# Mutating a nanobody against a DUF1659 protein

Our target is the DUF1659 domain-containing protein from Desulfosporosinus acididurans.

Target sequence: MPVVASAKDSVMVVTYQIGLTEQGSPKLSQRSFPNIKSTSSDQDVYDVAAALYSLQDYPLISVRRDNRVDLTP

Starting nanobody, numbered sequentially along the chain: QVQLVESGGGLVQPGGSLRLSCAASGFPFRLYDMYWVRQAPGKGPEWLSHMNSKTGRIKYTDSVKGRFTISRDNAKNTLYLQMNSLKPDDTAVYYCVADEGEDDNSLYWGQGTQVTVSS

Computed backbone of the complex, before any changes:
């Protein structure tokens, strides 16, 4: 039987700067936010991350969206 | 199960004040970061304030800074938003949002309470 692809919730992955490394480079950390609706636009996802981190102590560096798809017969 | 229930909304004249409450249950409230978020008709959500659970640090967006005050009472598992000098532009549904801050955890949202500022 041919497989069917079903979009699942995405994960929003935020990278932010928490300081400097011992070598003087930016020290980065990541946080994943699951349960992002597959129907949400990329702009909406970015805007939420930007709004959240505008209220946080650490500056936002980047936002990544990881999309998930189930393949079933 | 996580529950957040907002209350205290209503109709108020411009220049008036309201105090919103957010009753929390089903999680260790004192360990969670809290936000207030509002959504006006036809607009995207506006994130108003954040309270860090570990440090107690509070931050506001510019549109409410100086007029709104976030606070919490960990003994009562309740978050508050004191809203002063209300303007018609403050009309929205107001939500509290809870964040454990751990990787791979979702944000938890309340159902919202309506605030209407008009003459």
């Amino acid at each position: 039987m041919p497989v069917v692809a079903s979009a699942k919730d995405s994960v929003m992955v935020v990278t932010y700067q928490i300081g400097l490394t011992e070598q003087g480079s930016p020290k980065l950390s990541q946080r994943s936010f699951p349960n992002i609706k597959s129907t949400s636009s990329d702009q909406d996802v970015y805007d939420v991350a930007a709004a959240l981190y505008s209220l946080q102590d650490y500056p936002l560096i980047s936002v990544r969206r990881d999309n998930r798809v189930d393949l079933t017969p | 199960q996580v529950q957040l229930v907002e209350s205290g909304g209503g109709l108020v004249q411009p220049g008036g004040s309201l105090r919103l409450s957010c009753a929390a249950s089903g999680f260790p409230f004192r360990l969670y970061d809290m936000y207030w978020v509002r959504q006006a008709p036809g607009k995207g959500p506006e994130w108003l304030s954040h309270m860090n659970s570990k440090t107690g640090r509070i931050k506001y967006t510019d549109s409410v800074k100086g007029r709104f005050t976030i606070s919490r009472d960990n003994a009562k598992n309740t978050l508050y938003l004191q809203m002063n000098s209300l303007k018609p532009d403050d009309t929205a549904v107001y939500y509290c949002v809870a964040d454990e801050g751990e990787d791979d955890n979702s944000l938890y949202w309340g159902q919202g309470t309506q605030v209407t500022v008009s003459s």

Every structure and binding effect here is computed, and none is measured.

## Round 1: N105S

We begin with N105S in the nanobody's CDR3 loop, where the asparagine hydrogen-bonds to target R31 through its backbone. Modelled in complex with the target, the variant is seemingly a stronger binder. Serine keeps that bond and adds one from its side chain, perhaps because its short hydroxyl arm suits the space beside R31. This becomes our working design.

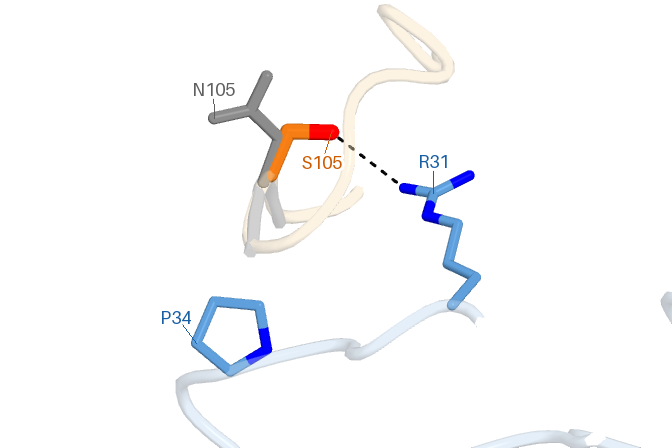
N105S near target R31 and P34, with the old side chain gray, the new one orange and target residues blue. In every panel, a dashed line is a polar contact in that particular model; some don't hold up in repeat predictions, and the text doesn't count them.

## Round 2: G101M

G101M changes a CDR3 glycine that only grazes target R31. Set against the working design, the variant is predicted to be a far weaker binder. It has no reliable placement on the target, so we can only suspect that a hydrophobic side chain disturbs this part of the loop. Glycine stays.

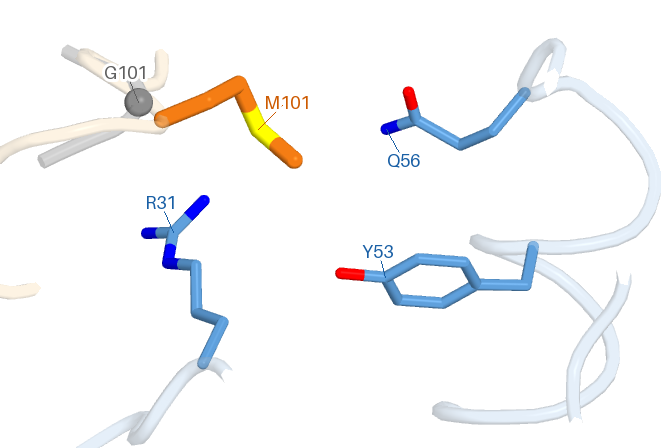
G101M, overlaid on the earlier pose, with target R31, Y53 and Q56.

## Round 3: Y35M+H50D

Now take Y35M+H50D. Y35, in CDR1, rests against target L52 and L55 and hydrogen-bonds to Q56, while H50, in CDR2, touches L55 and bonds to its backbone. The variant shows poorer predicted binding, and we leave it behind.

Methionine merely brushes L52, and aspartate bonds to Q56 instead. Framework residues P45 and W47 gain contacts, but binder L107 loses target L52 and binder K59 loses its bond to Q56. Removing two rings from the target's helical leucines plausibly costs more than the framework recovers.

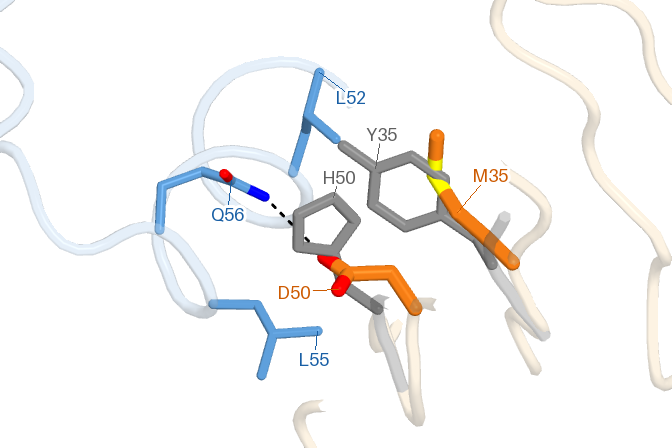
Y35M+H50D beside target L52, L55 and Q56.

## Round 4: Y35M+K59W

Y35M+K59W pairs the same tyrosine mutation with one at CDR2's K59, which lies against target L55 and bonds to the backbone of Q56. This is likely a large setback for predicted binding. No trustworthy complex emerges. Both new side chains give up polar bonds, which may matter, but we cannot divide the blame. Neither is kept.

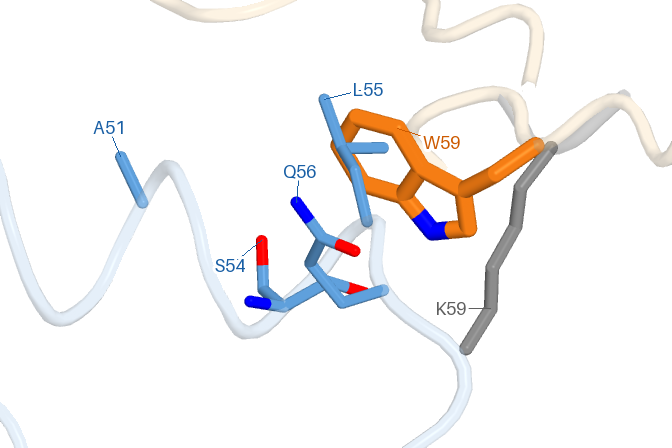
K59W, overlaid on the earlier pose, with target A51, S54, L55 and Q56.

## Round 5: R57Y+K59F

R57Y+K59F puts two aromatic rings in CDR2. R57 lies against target D57 in a salt bridge, and K59 contacts L55 and Q56. Were the binder to take on both, the expected result would be a large loss of binding. The pose is uncertain, but removing two positive charges near an aspartate is a plausible cause. We keep the arginine and lysine.

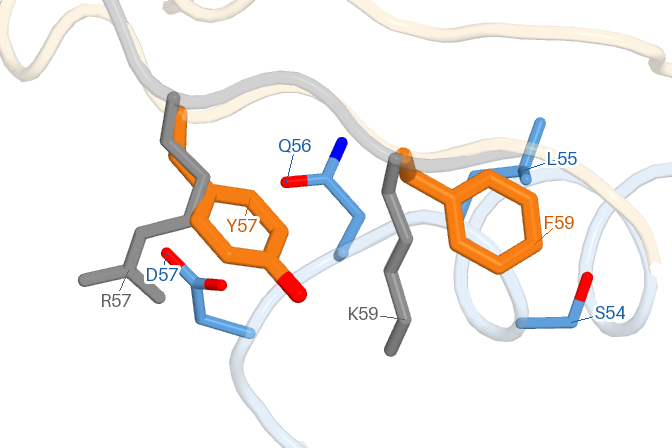
R57Y+K59F, overlaid on the earlier pose, with target S54, L55, Q56 and D57.

## Round 6: G101I+D103S

Back in CDR3, G101I+D103S replaces the glycine skimming target R31 and an aspartate bonded to the backbone of target S32. Modelled with the target, this variant is seemingly a much weaker binder, and is dropped. Its position cannot be settled. Isoleucine could restrict the loop, or serine could miss the aspartate's bond; the pair doesn't tell us which.

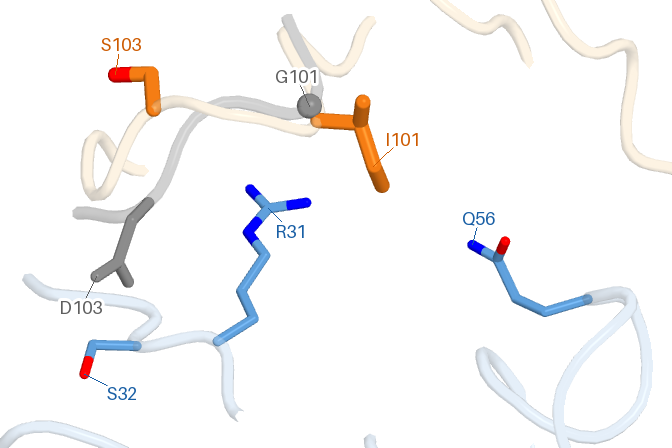
G101I+D103S, overlaid on the earlier pose, with target R31, S32 and Q56.

## Round 7: Y35F+S105L

Y35F+S105L removes two hydroxyls, the tyrosine's bonded to target Q56 and the serine's bonded to target R31. Compared with the working design, the variant is predicted to bind far more weakly. We have no dependable structure to inspect, though neither new side chain can hydrogen-bond, and leucine also needs more room. Both are discarded.

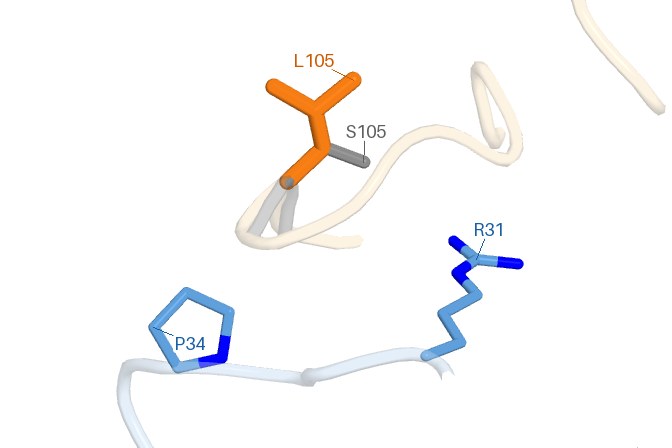
S105L near target R31 and P34.

## Round 8: D104Y+S106P

Next comes D104Y+S106P in CDR3. D104 makes a backbone-to-backbone hydrogen bond with S32, on a target strand, and S106 bonds to N35 in the loop beyond. The variant shows better predicted binding and becomes the working design.

Tyrosine preserves the backbone bond and lays its ring against S32. Proline trades the N35 bond for contact with target P34. Binder D103 gains another bond to S32, while binder S105 loses its side-chain bond to R31. Closer packing and a stiffer loop could both help, but neither mutation can claim the gain alone.

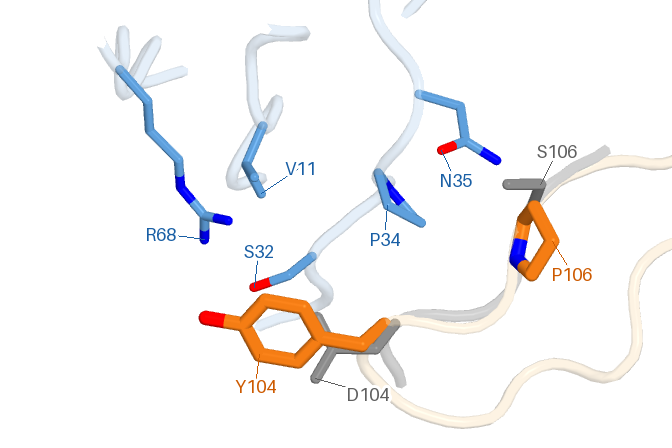
D104Y+S106P with target V11, S32, P34, N35 and R68.

## Round 9: E102Y

E102Y alters a CDR3 residue that reaches target R31 through its backbone. For predicted binding, it is likely a wash. The backbone bond survives, binder S105 regains its side-chain bond to R31, and binder P106 loses touch with P34. The side chain at 102 apparently contributes little, so the working design retains glutamate.

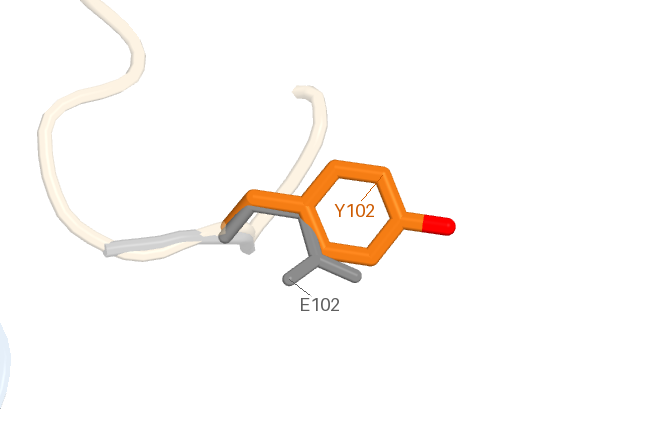
E102Y, with no target residue close enough to be drawn.

## Round 10: H50M

H50M changes the CDR2 histidine that both touches target L55 and bonds to its backbone. Were the binder to adopt it, we would expect a loss of binding. Methionine still touches the leucine but makes no hydrogen bond. Aspartate lacked that same bond in round 3, suggesting that it matters alongside the packing. Histidine stays.

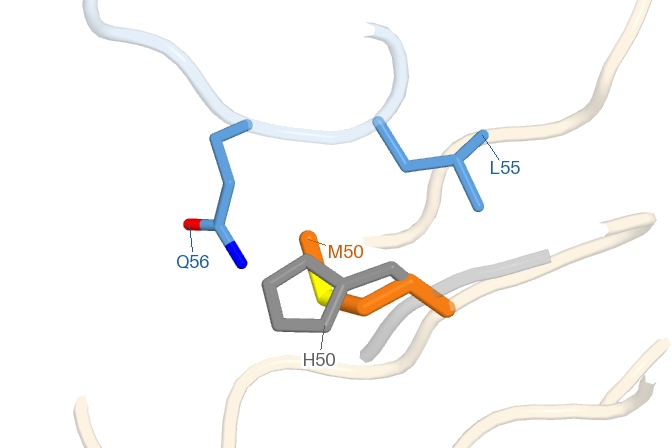
H50M beside target L55 and Q56.

## Round 11: G101V

With G101V, the glycine at the edge of target R31 becomes a small, branched residue. In the modelled complex, the variant is seemingly a far weaker binder, so we pass over it. It finds no convincing pose. Even a modest hydrophobic side chain seems to upset this loop position.

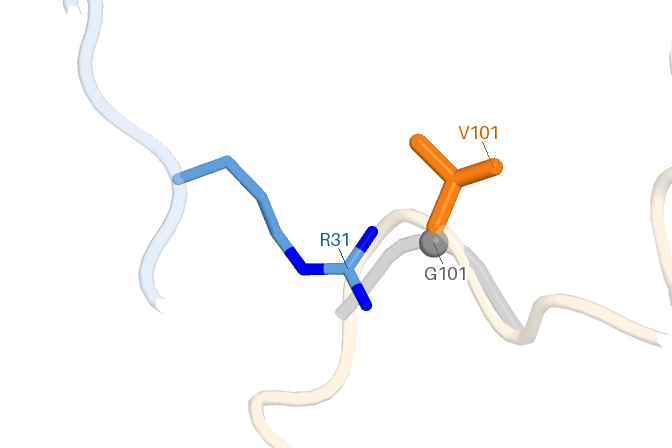
G101V, overlaid on the earlier pose, with target R31.

## Round 12: G101W

G101W gives that same glycine, with its faint contact to target R31, the largest side chain available. Against the working design, the variant is a weaker predicted binder and is not kept. Tryptophan reaches target Y16, Y53, Q56 and Y58. These contacts may explain why it suffers less than methionine or valine, yet they apparently fail to repay the cost of accommodating it.

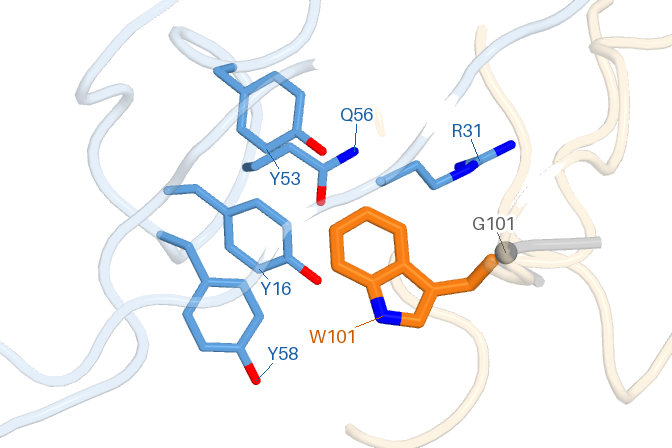
G101W with target Y16, R31, Y53, Q56 and Y58.

## Round 13: Y104F

Y104F removes the hydroxyl from the CDR3 ring that rests on target S32, where the backbones also bond. The variant shows essentially unchanged predicted binding. Phenylalanine keeps both interactions, so the hydroxyl looks dispensable. We continue with tyrosine.

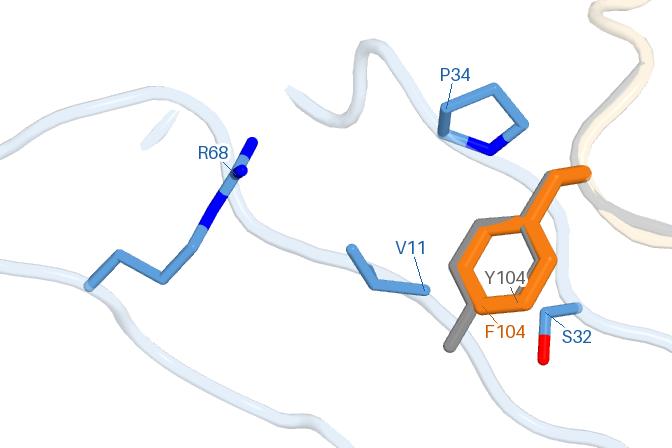
Y104F with target V11, S32, P34 and R68.

## Round 14: G101N

G101N puts a polar amide in place of the glycine skirting target R31. The prediction makes this a likely wash, and glycine remains. Asparagine also only grazes R31. It is polar and readily adopts backbone angles typical of glycine, either of which could explain why it is tolerated where the hydrophobic residues are not.

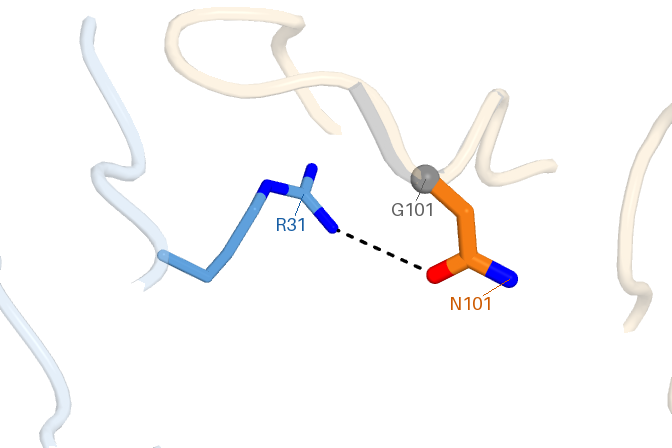
G101N near target R31.

## Round 15: D103N+Y104E

D103N+Y104E changes two CDR3 neighbours facing target S32: the aspartate bonds to its backbone and side chain, and the tyrosine supplies packing and a backbone bond. If the binder took on both, the predicted result would be a loss of binding. All those hydrogen bonds persist, but the packing disappears. The missing ring is a reasonable suspect, although the charge also moves along the loop. We keep neither.

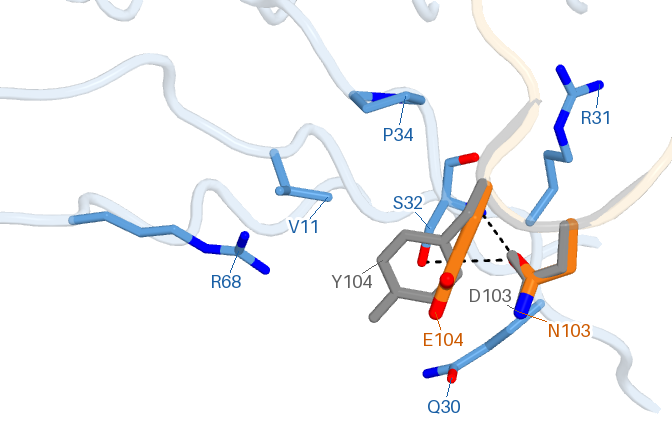
D103N+Y104E with target V11, Q30, R31, S32, P34 and R68.

## Round 16: Y35T+D103Y

Y35T+D103Y changes the CDR1 tyrosine contacting target L52, L55 and Q56, and the CDR3 aspartate bonded twice to S32. Modelled on the target, the variant is seemingly a much weaker binder and is set aside.

Threonine makes no lasting contact, and binder H50 loses its bond to L55. In CDR3, the backbone pairing with S32 shifts from residue 104 to 103 and 105, with added contacts to P34 and R31. The loosened hold on the helix and the rearranged loop may both contribute.

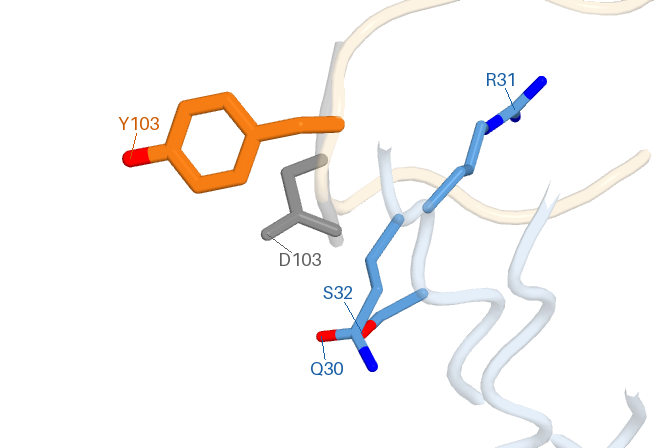
D103Y with target Q30, R31 and S32.

## Round 17: D99E

D99E lengthens by one carbon the CDR3 acid that forms a salt bridge with target R31. Set beside the working design, the variant is predicted to be a far weaker binder. Glutamate keeps the bridge and even adds packing against R31, but binder Y35 loses contact with target L55. The extra length may nudge the partners out of alignment, though the contacts hardly explain so large a drop. Aspartate stays.

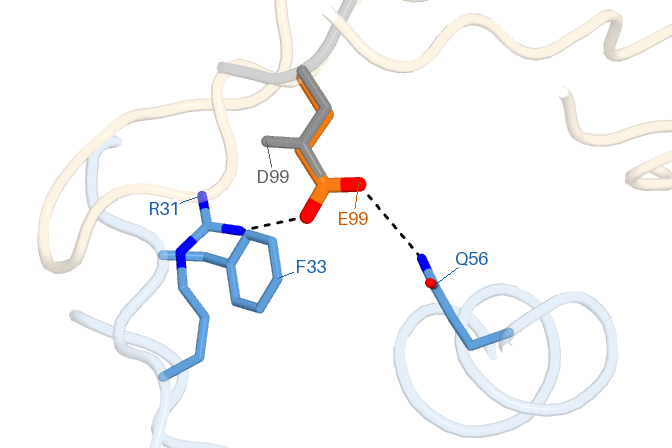
D99E with target R31, F33 and Q56.

## Round 18: S105R

S105R replaces the CDR3 serine whose backbone bonds to target R31. The variant shows poorer computed binding and is not carried forward. That bond holds, but binder D103 loses one of its bonds to S32. A long, positive side chain near the target's arginine may crowd or repel it, consistent with small serine faring best among the residues tried here.

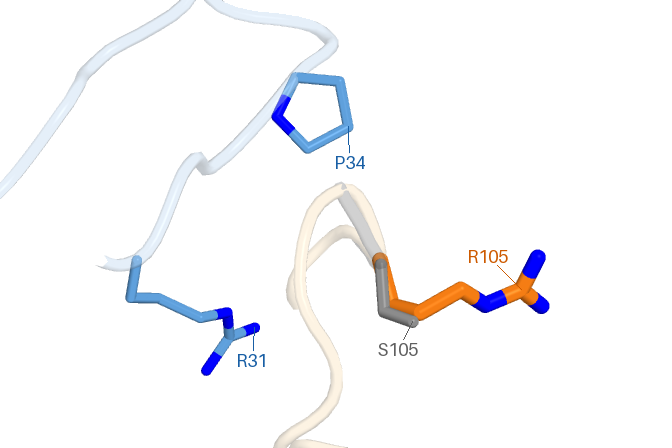
S105R near target R31 and P34.

## Round 19: K59R+Y104R

In K59R+Y104R, the CDR2 lysine being replaced touches target L55 and bonds to the backbones of S54 and Q56, while the CDR3 tyrosine rests on S32. The pair is likely a setback for predicted binding, so the working design stands.

R59 keeps L55 and Q56 and gains a salt bridge to D57, but loses S54. R104 keeps its backbone bond without the packing. As in round 15, losing the ring may matter, but the change at 59 could share the blame.

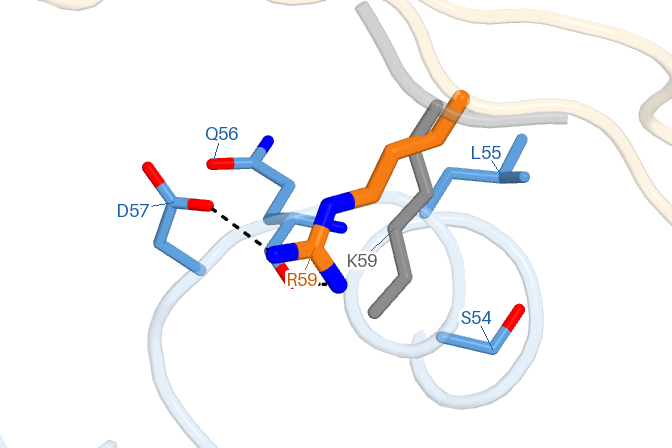
K59R with target S54, L55, Q56 and D57.

## What this target wants

The best design carries D104Y+N105S+S106P. It is predicted to bind far better than the starting nanobody, and its modelled interface is moderately confident.

Final sequence: QVQLVESGGGLVQPGGSLRLSCAASGFPFRLYDMYWVRQAPGKGPEWLSHMNSKTGRIKYTDSVKGRFTISRDNAKNTLYLQMNSLKPDDTAVYYCVADEGEDYSPLYWGQGTQVTVSS

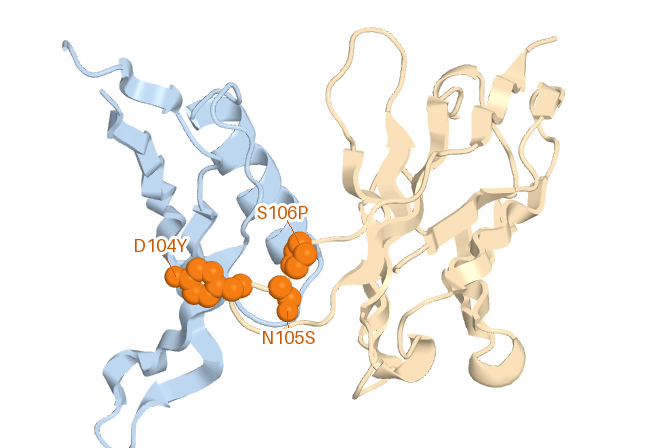
The final complex, with the target pale blue, the binder pale orange and side chains that differ from the start as orange spheres.

On the target's helix and adjoining loop, the predictions favor rings combined with well-placed polar groups. Binder Y35 covers L52 and L55 and bonds to Q56, W47 covers A51 and L52, and H50 touches L55 and bonds to its backbone. Positive R57 meets target D57, while K59 bonds to the backbone at S54 and Q56. Every variant changing 35, 57 or 59 fares worse, although always with two mutations at once.

Along target R31 to P34, they favor a CDR3 that preserves its backbone bonds. That loop has a short acid at 99 for R31, glycine or asparagine at 101, and aspartate at 103 bonding to S32. It continues with an aromatic ring at 104, small serine at 105, proline at 106 against P34 and leucine at 107 against F33. Position 102 accepts either glutamate or tyrosine.

The predictions argue against hydrophobic residues at 101, a longer acid at 99, arginine at 105 and giving up the hydrogen bond at 50. Extra contacts appear to help only when the existing fit to both helix and strand survives.